# Designing an antibody against the rrp-3 helicase

The target is the helicase ATP-binding domain of the ATP-dependent rRNA helicase rrp-3 from Neurospora crassa.

Target sequence (residues unprefixed): IPLALQNRDIIGIAETGSGKTAAFALPILQALLDKPAPLFALVLAPTRELAAQIAQAFEALGSLISLRCALILGGMDMVTQAIALGKKPHVIVATPGRLLDHLEKTKGFSLRSMQYLVMDEADRLLDMDFGPILEKILKFLPRERRTFLFSATMSSKVESLQRASLRDPLKV

Starting antibody Fv (heavy chain H:, light chain L:, each numbered sequentially): VH: EVQLVQSGAEVKKPGASVKVSCKASGYTFTSADMHWVRQAPGQGLEWIGGIYPRSGKIIYRRKFQGRVTMTADTSTSTVYMELSSLRSEDTAVYYCARSFAGIITYWGQGTLVTVSS VL: DVQVTQSPSSLSASVGDRVTITCRSSQSVNPLDLNYDMSWYLHKPGKAPQLLIYEFDVRFSGVPDRFSGSGSGTDFTLTISSLQPEDFATYYCMQSDRSRITFGQGTKVEIK

Here is the predicted structure of the unmutated complex.
């Protein structure tokens, strides 16, 4: 947590389920307390279960500051999600495939205001062959942002993603 | 790139056993699950069983319980499926298939197993 | 074991037709229950199956917009909004619960 407060990109190599959600959620929530903004942080997870767990953690930690969090998953209704996105939530937690659907098909939805990107379990994201989808999503994001990347392993694919998405990161 | 390379075609007599191998490359072997799926002539796809490294479990479809044994050699990144007491209806193309989160995106090339007298 | 019944077994259609294939699961498969998944595969002779739809309704990378998935509970559909000549193939639904996989018996789509 102290490293995440140093205003640098972070790459964390840690086992799944090691409590790392708080490590990225707390800095984001602190930044929202200092300067509230809609469409502020994007969190990508490889599975619907992990995305839901992350969203629950954000809602629990942010309950006292009226945090608005949208959960964007496959298998859930596109129209309902588009309405939720139109309400300009502070945080979006998504699986990549459905997020890209909204970026391509939902009018008025943009990531250009995002100040934080989190890629959780990046090695698993890449195992799903999400590389091309992640590249497309990255093009919709501002170049000036804080990026956190978490992975259990440092494969050559993860290293490539790190180079494409992070600037001078702190390794934890 | 992910690759799944299977052993060559087999011809067996009824009552024998067959062991098919599937060598995996291009990913961390234990980060994904491995399945065996077959297709008999004129039939659909049929799941035989799966190896799940994160839980340490091997699960067989009930139909094959007692006739199939699946093993893995982590040091060579190779999965094996052995089917015993072969019958003519076991003639099929056998595929290994890699899954992540219950989704199959990569398949081996298939191994034809023919059971004939 | 979960059983998945796919219908029809085969169909003939013309280029441009809307085609709908259905799967019924013996066990309720709710998209809100995150332990389950439903996916759709295309299979041509001599080739490995190709993933079309995963997470019930998400297109896999490179899959044309004419393919869509829907459904909940026990009933799920794959729709091809405008059939193309390259779409003749056998289609399979696949249900998984993170332990077991079940394929439907397949639907052969033939172009008239």
């Amino acid at each position: 947590i102290p490293l995440a407060l140093q205003n640098r990109d972070i790459i964390g190599i840690a086992e799944t389920g090691s409590g790392k959600t708080a490590a990225f959620a707390l800095p984001i929530l602190q930044a929202l307390l200092d300067k509230p903004a809609p469409l502020f942080a994007l969190v990508l997870a490889p599975t619907r279960e992990l995305a839901a767990q992350i969203a629950q953690a954000f809602e629990a930690l942010g309950s006292l500051i009226s945090l608005r969090c949208a959960l964007i998953l496959g298998g859930m209704d596109m129209v309902t999600q588009a309405i939720a996105l139109g309400k300009k939530p502070h945080v979006i937690v998504a699986t990549p495939g459905r997020l890209l659907d909204h970026l391509e098909k939902t009018k008025g939805f943009s990531l250009r205001s995002m100040q934080y990107l989190v890629m959780d379990e990046a090695d698993r994201l890449l195992d799903m062959d999400f590389g091309p989808i992640l590249e497309k999503i990255l093009k919709f994001l501002p170049r000036e942002r804080r990026t956190f990347l978490f992975s259990a392993t440092m494969s050559s694919k993860v290293e490539s993603l790190q180079r494409a998405s992070l600037r001078d990161p702190l390794k934890v | 790139e992910v690759q799944l390379v299977q052993s060559g075609a087999e011809v067996k007599k009824p009552g024998a056993s067959v062991k098919v191998s599937c060598k995996a490359s291009g990913y961390t072997f234990t980060s994904a699950d491995m399945h065996w799926v077959r297709q008999a002539p004129g039939q659909g796809l049929e799941w035989i069983g799966g190896i799940y490294p994160r839980s340490g479990k091997i699960i067989y479809r009930r139909k094959f319980q007692g006739r199939v044994t699946m093993t893995a050699d982590t040091s060579t990144s190779t999965v094996y499926m052995e089917l015993s007491s072969l019958r003519s209806e076991d003639t099929a193309v056998y595929y290994c298939a890699r899954s992540f989160a219950g989704i199959i995106t990569y398949w081996g090339q298939g191994t034809l197993v023919t059971v004939s007298s | 074991d979960v059983q998945v019944t796919q219908s029809p077994s085969s169909l003939s259609a013309s280029v441009g037709d809307r085609v709908t294939i259905t799967c019924r699961s013996s066990q309720s498969v709710n998209p809100l229950d995150l332990n389950y998944d439903m996916s759709w595969y295309l299979h041509k002779p001599g080739k490995a199956p190709q993933l079309l739809i995963y997470e019930f309704d998400v297109r896999f990378s490179g899959v044309p917009d004419r393919f869509s998935g829907s459904g909940s509970g026990t009933d799920f559909t794959l729709t091809i909004s405008s059939l193309q000549p390259e779409d003749f193939a056998t289609y399979y639904c696949m249900q998984s619960d993170r332990s077991r996989i079940t394929f439907g018996q397949g639907t052969k789509v033939e172009i008239k």

Every structure and change in binding described here is predicted, not measured.

## Step 1

What happens with leucine in place of both L:Tyr36 and L:Glu55, lysine in place of L:Arg59 and aspartate in place of L:Arg98?

Result: The variant ranks far lower, so the starting antibody remains the working design. No reliable pose emerges. Originally, L:Glu55 hydrogen-bonds to the Gly74–Gly75 backbone and L:Arg98 forms a salt bridge with Glu49. Leucine's side chain cannot hydrogen-bond and aspartate may repel Glu49, so either could contribute.

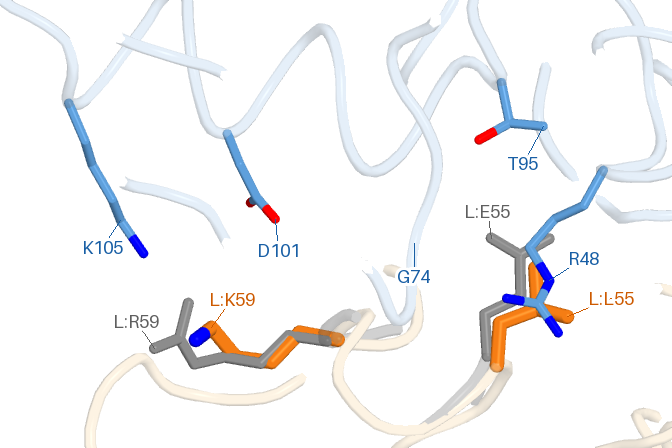
L:Leu55 and L:Lys59 overlaid on the earlier pose near Arg48, Gly74 and Lys105, with old side chains gray, new ones orange and target residues blue. These views use one predicted model apiece and draw its polar contacts as dashes; the discussion ignores those that don't recur across predictions.

## Step 2

What about serine in place of H:Ala101 and tyrosine in place of L:Asp37?

Result: The ranking is about the same, and neither is kept. H:Ala101 only grazes Thr47, whereas serine hydrogen-bonds to Arg124. Tyrosine adds packing and a hydrogen bond with Glu49. The cost of stripping water from polar groups may offset these bonds.

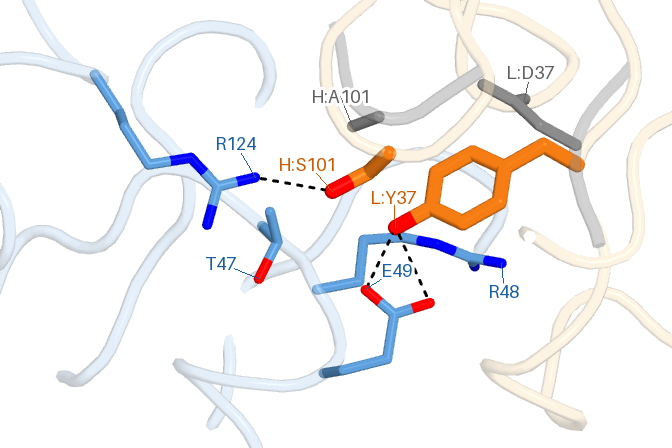
H:Ser101 and L:Tyr37 with Thr47, Glu49 and Arg124.

## Step 3

How does lysine fare in place of both H:Arg54 and L:Arg98?

Result: It ranks about level, and the working design stands. H:Lys54 avoids the arginine's close approach to the like-charged Arg124. L:Lys98 preserves the Glu49 salt bridge, suggesting that either positive side chain serves.

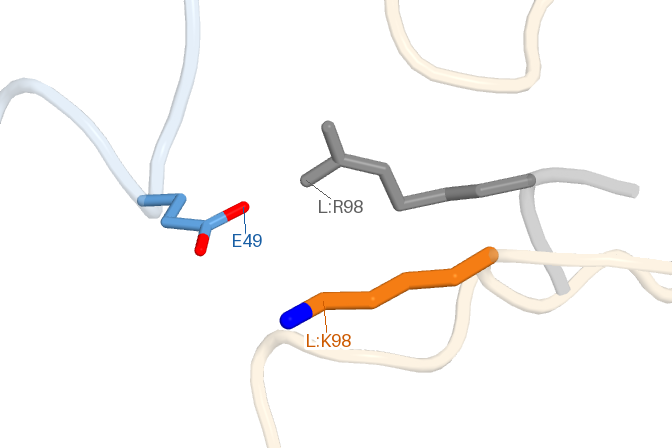
Lysine in place of L:Arg98, with Glu49.

## Step 4

What follows from tryptophan in place of H:Arg54 and arginine in place of L:Leu34?

Result: The pair is strongly disfavored by the calculation and is dropped. The complex cannot be modelled with confidence. L:Leu34 rests against Arg48 and Glu49, where a long positive side chain might repel Arg48, though the tryptophan could also be responsible.

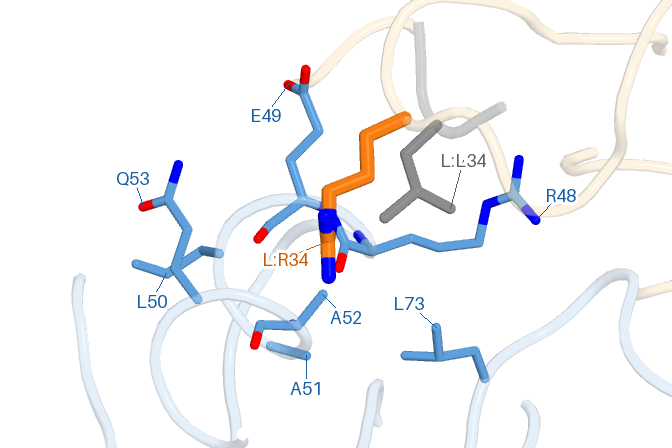
L:Arg34 overlaid on the earlier pose, with Arg48, Glu49 and Ala52.

## Step 5

What about asparagine in place of H:Tyr52, threonine in place of H:Ile58, leucine in place of H:Gly102 and proline in place of L:Arg98?

Result: This set ranks lower and is discarded. The heavy-chain positions make no lasting target contact before or after. Proline removes the packing and salt bridge with Glu49, a plausible cause despite new contacts elsewhere with Leu73 and Thr95.

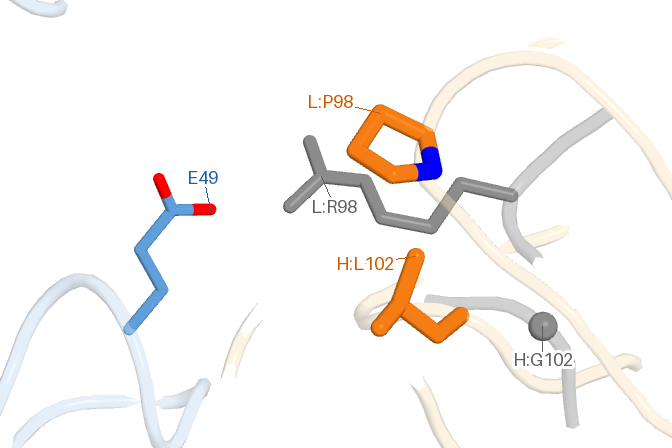
L:Pro98 and H:Leu102, with Glu49.

## Step 6

How do tryptophan in place of L:Asp57 and glutamine in place of L:Arg59 fare?

Result: They rank far lower and are not kept. No dependable pose is found. L:Asp57 bonds to the Gly75 backbone and pairs with the target's Arg98. Losing this probably outweighs any relief of repulsion between L:Arg59 and Lys105.

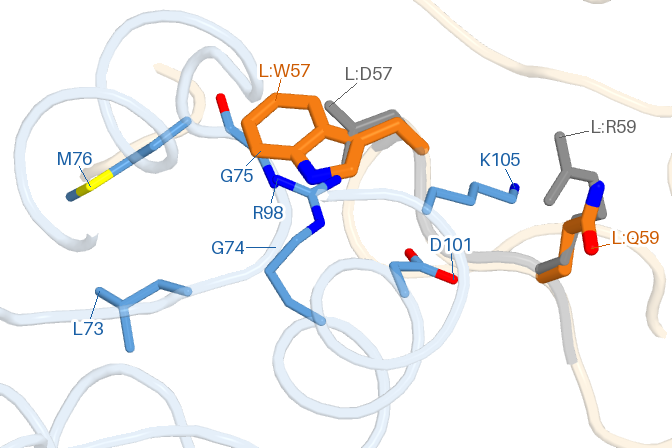
L:Trp57 and L:Gln59 overlaid on the earlier pose, with target Gly75, Arg98 and Lys105.

## Step 7

What happens with phenylalanine in place of H:Ile103 and valine in place of L:Leu34?

Result: The pair is favored by the calculation and enters the working design. Valine keeps leucine's packing against Arg48 and Glu49 and adds Ala52. H:Ile103's packing against Met128 gives way to a glancing contact with Phe130. Elsewhere, H:Phe100 gains Phe130, and L:Glu55 gains packing and a hydrogen bond with Thr95. The loops may settle more snugly, but neither replacement can be credited alone.

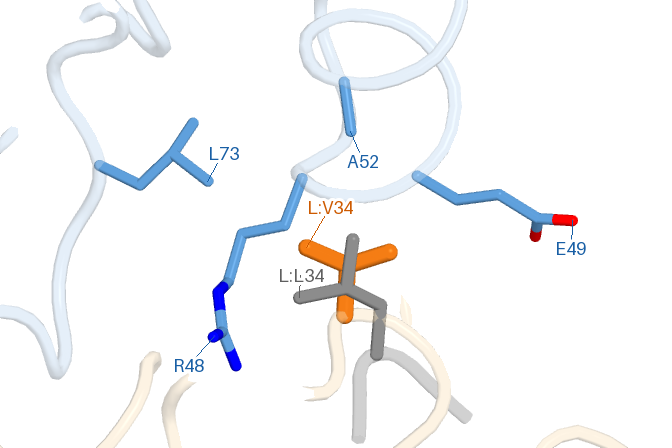
Valine in place of L:Leu34, with Arg48, Glu49 and Ala52.

## Step 8

What about lysine in place of H:Arg98, serine in place of H:Ala101, isoleucine in place of L:Glu55 and glutamine in place of L:Phe56?

Result: The calculation strongly disfavors them, and none is kept. The pose is uncertain. Isoleucine cannot reproduce glutamate's side-chain hydrogen bonding around Gly74 and Thr95, and glutamine lacks the ring lying against Arg48 and Gly75. The H:Arg98 salt bridges to Asp127 and Asp129 may also suffer.

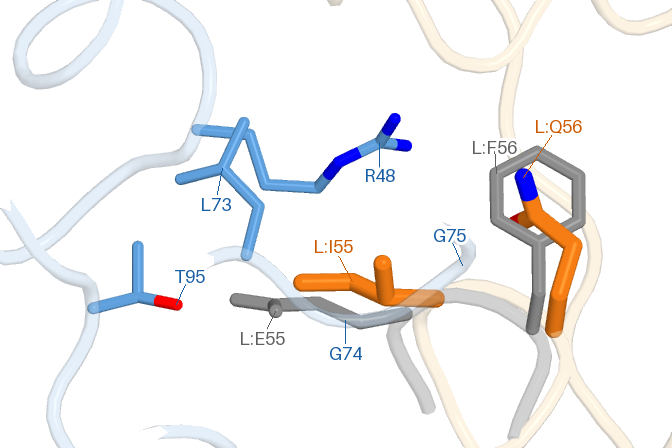
L:Ile55 and L:Gln56 overlaid on the earlier pose, with Arg48, Gly74, Gly75 and Thr95.

## Step 9

What follows from glutamate in place of H:Arg98, methionine in place of H:Phe100, leucine in place of L:Phe56 and asparagine in place of L:Arg59?

Result: The variant ranks lower and is set aside. Glutamate forfeits the salt bridges to Asp127 and Asp129 and may repel these acids. Methionine trades Pro46 and Phe130 for Asp127 and Met128, leucine loses Arg48, and asparagine has no stable partner. New heavy-chain hydrogen bonds apparently do not compensate.

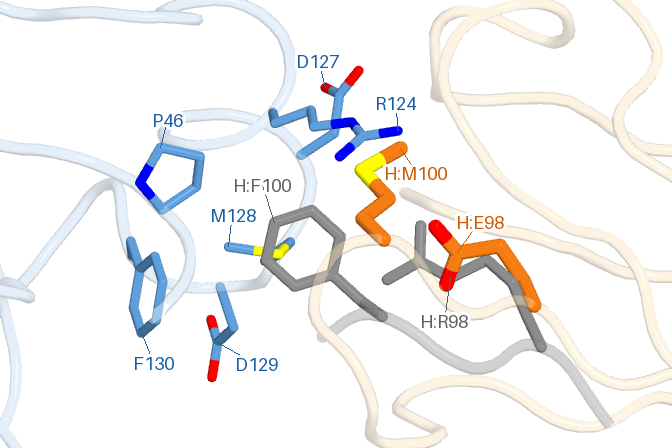
H:Met100 and H:Glu98 with Arg124, Asp127, Met128 and Asp129.

## Step 10

What about lysine in place of H:Ser31, tyrosine in place of H:Ala32, aspartate in place of L:Asn30 and asparagine in place of L:Asp33?

Result: The variant ranks higher and becomes the working design. L:Asn33 makes a backbone hydrogen bond to Arg48, which the aspartate only brushes, while L:Tyr36 loses its own. H:Lys31 gives up serine's backbone bond to Arg124 and, like H:Tyr32, merely skims Asp123 and Arg124. L:Asp30 stays out of steady contact. These contacts do not clearly explain the gain.

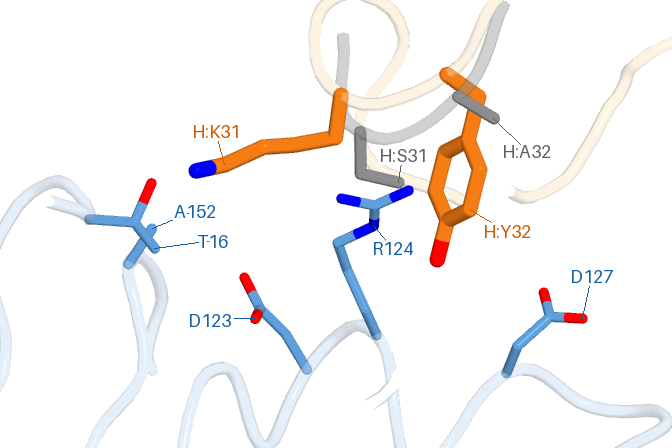
H:Lys31 and H:Tyr32 with Asp123, Arg124 and Asp127.

## Step 11

What happens with leucine in place of both H:Arg54 and H:Ala101, tryptophan in place of L:Phe56 and asparagine in place of L:Val58?

Result: Heavily disfavored by the calculation, the set is dropped. It yields no trustworthy pose. H:Arg54 now pairs with Glu121, which leucine cannot do. Larger side chains might crowd Thr47 and Gly75, and polar asparagine may poorly replace valine against target Gly97 and Arg98.

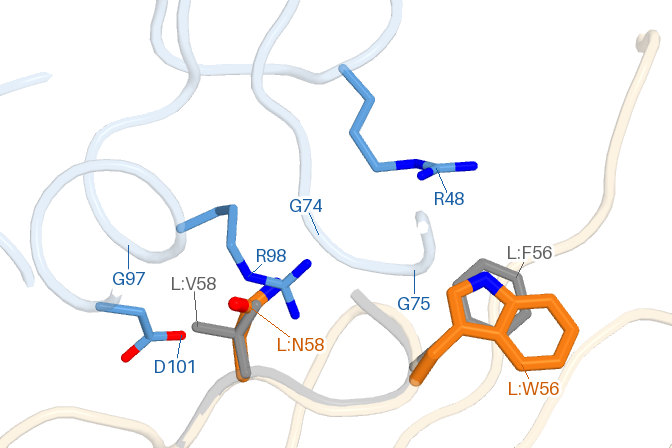
L:Asn58 and L:Trp56 overlaid on the earlier pose, with target Arg48, Gly75, Gly97 and Arg98.

## Step 12

How do serine in place of L:Leu32 and methionine in place of L:Ile101 fare?

Result: The ranking hardly moves, and neither is adopted. Serine still lies against Met76, suggesting that leucine's bulk is dispensable. Neither L:Ile101 nor its replacement steadily engages the target.

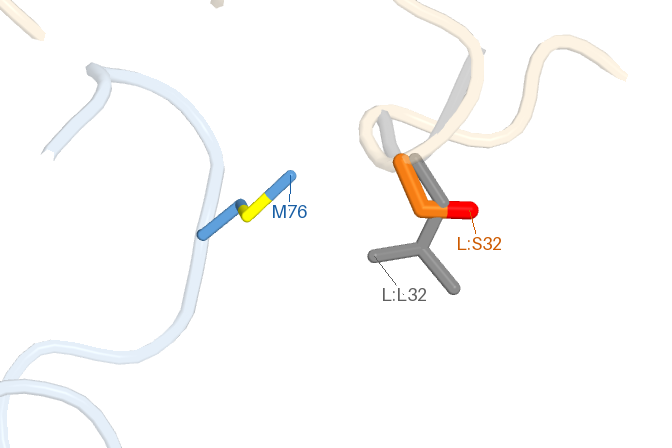
Serine in place of L:Leu32, with Met76.

## Step 13

What about glutamine in place of H:Thr28, asparagine in place of L:Glu55 and tyrosine in place of both H:Ala101 and L:Asp57?

Result: This ranks far lower, leaving the working design unchanged. The antibody cannot be placed reliably. Both acids that grip the Gly74–Gly75 backbone are gone, a likely cause, though tyrosine may also be too large for alanine's spot against Thr47.

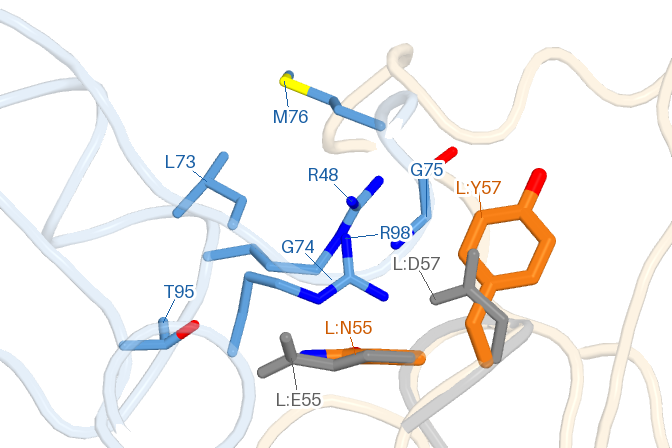
L:Asn55 and L:Tyr57 overlaid on the earlier pose, with target Gly74, Gly75, Thr95 and Arg98.

## Step 14

What follows from serine in place of L:Asn33 and lysine in place of L:Tyr36?

Result: The calculation shows no clear preference, so neither is kept. The backbone hydrogen bond to Arg48 passes from L:Asn33 to L:Lys36, perhaps an even trade. L:Asp37 gains a salt bridge with Arg48, without evident net benefit.

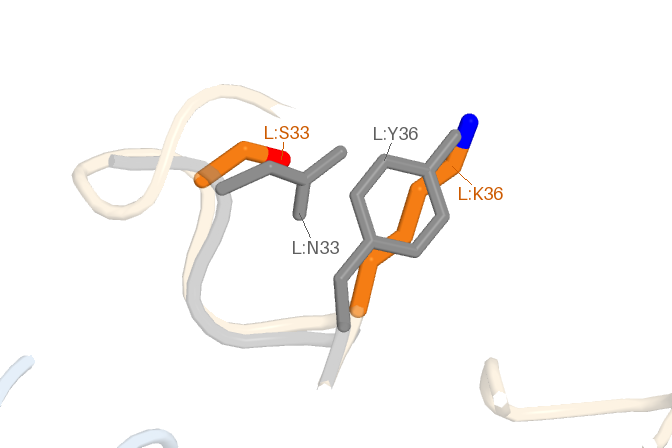
Serine in place of L:Asn33 and lysine in place of L:Tyr36, with no target residue near enough to draw.

## Step 15

What happens with tryptophan in place of H:Arg54, glycine in place of H:Arg98, tyrosine in place of H:Thr105 and asparagine in place of L:Asp57?

Result: The set is disfavored by the calculation and discarded. The arginines' salt bridges to Glu121 and Asp127 vanish. Asparagine hydrogen-bonds to Gly75 and the target's Arg98 but lacks aspartate's charge. These losses seem to outweigh tyrosine's contacts with Met128 and Asp129 and a new bridge from H:Lys31 to Asp127.

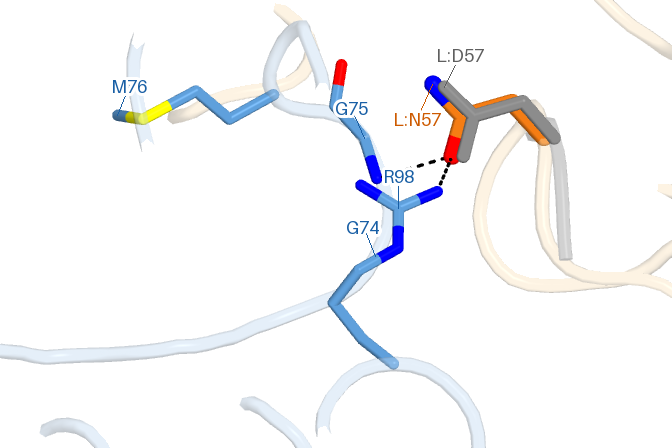
Asparagine in place of L:Asp57, with target Gly75 and Arg98.

## Step 16

What about proline in place of H:Thr28, tyrosine in place of L:Val34, isoleucine in place of L:Val58 and arginine in place of L:Ser61?

Result: The variant ranks about the same and is not adopted. Tyrosine exchanges Glu49 for Leu71 and Leu73, isoleucine adds Gly74, and arginine pairs with Asp129. Proline loses a faint contact with Thr153. Elsewhere, H:Tyr106 leaves Met128 and L:Asn33 loses its Arg48 bond, possibly cancelling the gains.

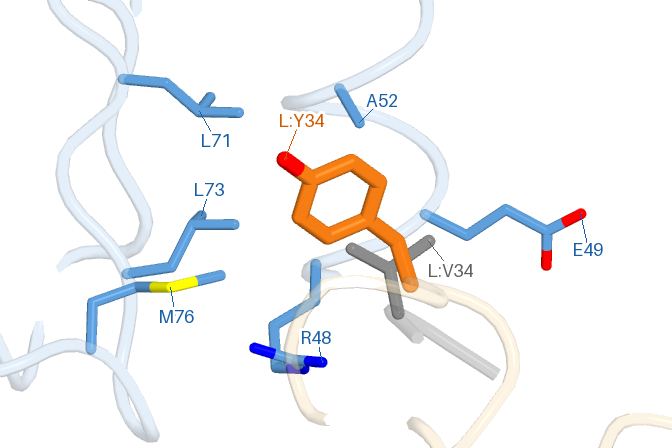
Tyrosine in place of L:Val34, with Arg48, Ala52, Leu71 and Leu73.

## The final design

The best design is that of step 10, which ranks higher than the start and has a moderately confident predicted interface. It carries H:Phe103 and L:Val34 from step 7, plus H:Lys31, H:Tyr32, L:Asp30 and L:Asn33.

Final sequence: VH: EVQLVQSGAEVKKPGASVKVSCKASGYTFTKYDMHWVRQAPGQGLEWIGGIYPRSGKIIYRRKFQGRVTMTADTSTSTVYMELSSLRSEDTAVYYCARSFAGFITYWGQGTLVTVSS VL: DVQVTQSPSSLSASVGDRVTITCRSSQSVDPLNVNYDMSWYLHKPGKAPQLLIYEFDVRFSGVPDRFSGSGSGTDFTLTISSLQPEDFATYYCMQSDRSRITFGQGTKVEIK

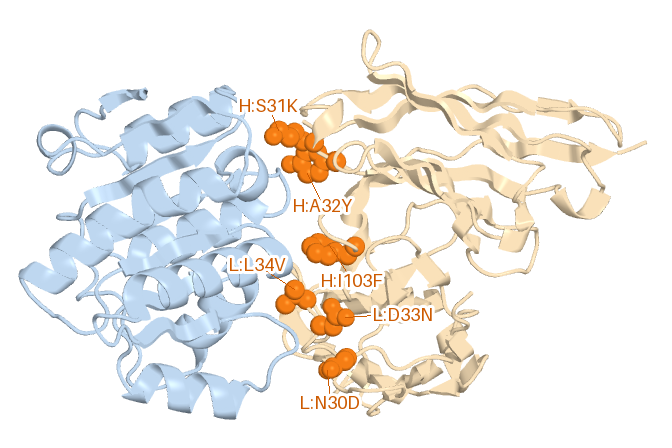
The whole final complex, with the target pale blue, the antibody pale orange and side chains that differ from the start as orange spheres.

## What this target wants from a binder

Replacements always come in groups here, so preferences at single positions are inferences.

The predictions favor an intact second light-chain loop against Gly74 and Gly75. That means hydrogen-bonding acids at L:Glu55 and L:Asp57, the ring of L:Phe56 beside Arg48, and a branched hydrophobic residue such as L:Val58. They also favor uncharged packing against Arg48 and Ala52, as L:Val34 provides, and arginine or lysine at L:98 facing Glu49.

On the heavy chain, they favor H:Arg98 facing Asp127, a small residue at H:101 near Thr47, and aromatic H:Phe100 and H:Phe103 against Phe130.

The predictions argue against replacing L:Glu55, putting large rings at L:57, introducing arginine at L:34, or removing the positive charges facing Glu49 and Asp127. Extra hydrogen bonds or salt bridges do not by themselves ensure stronger predicted binding.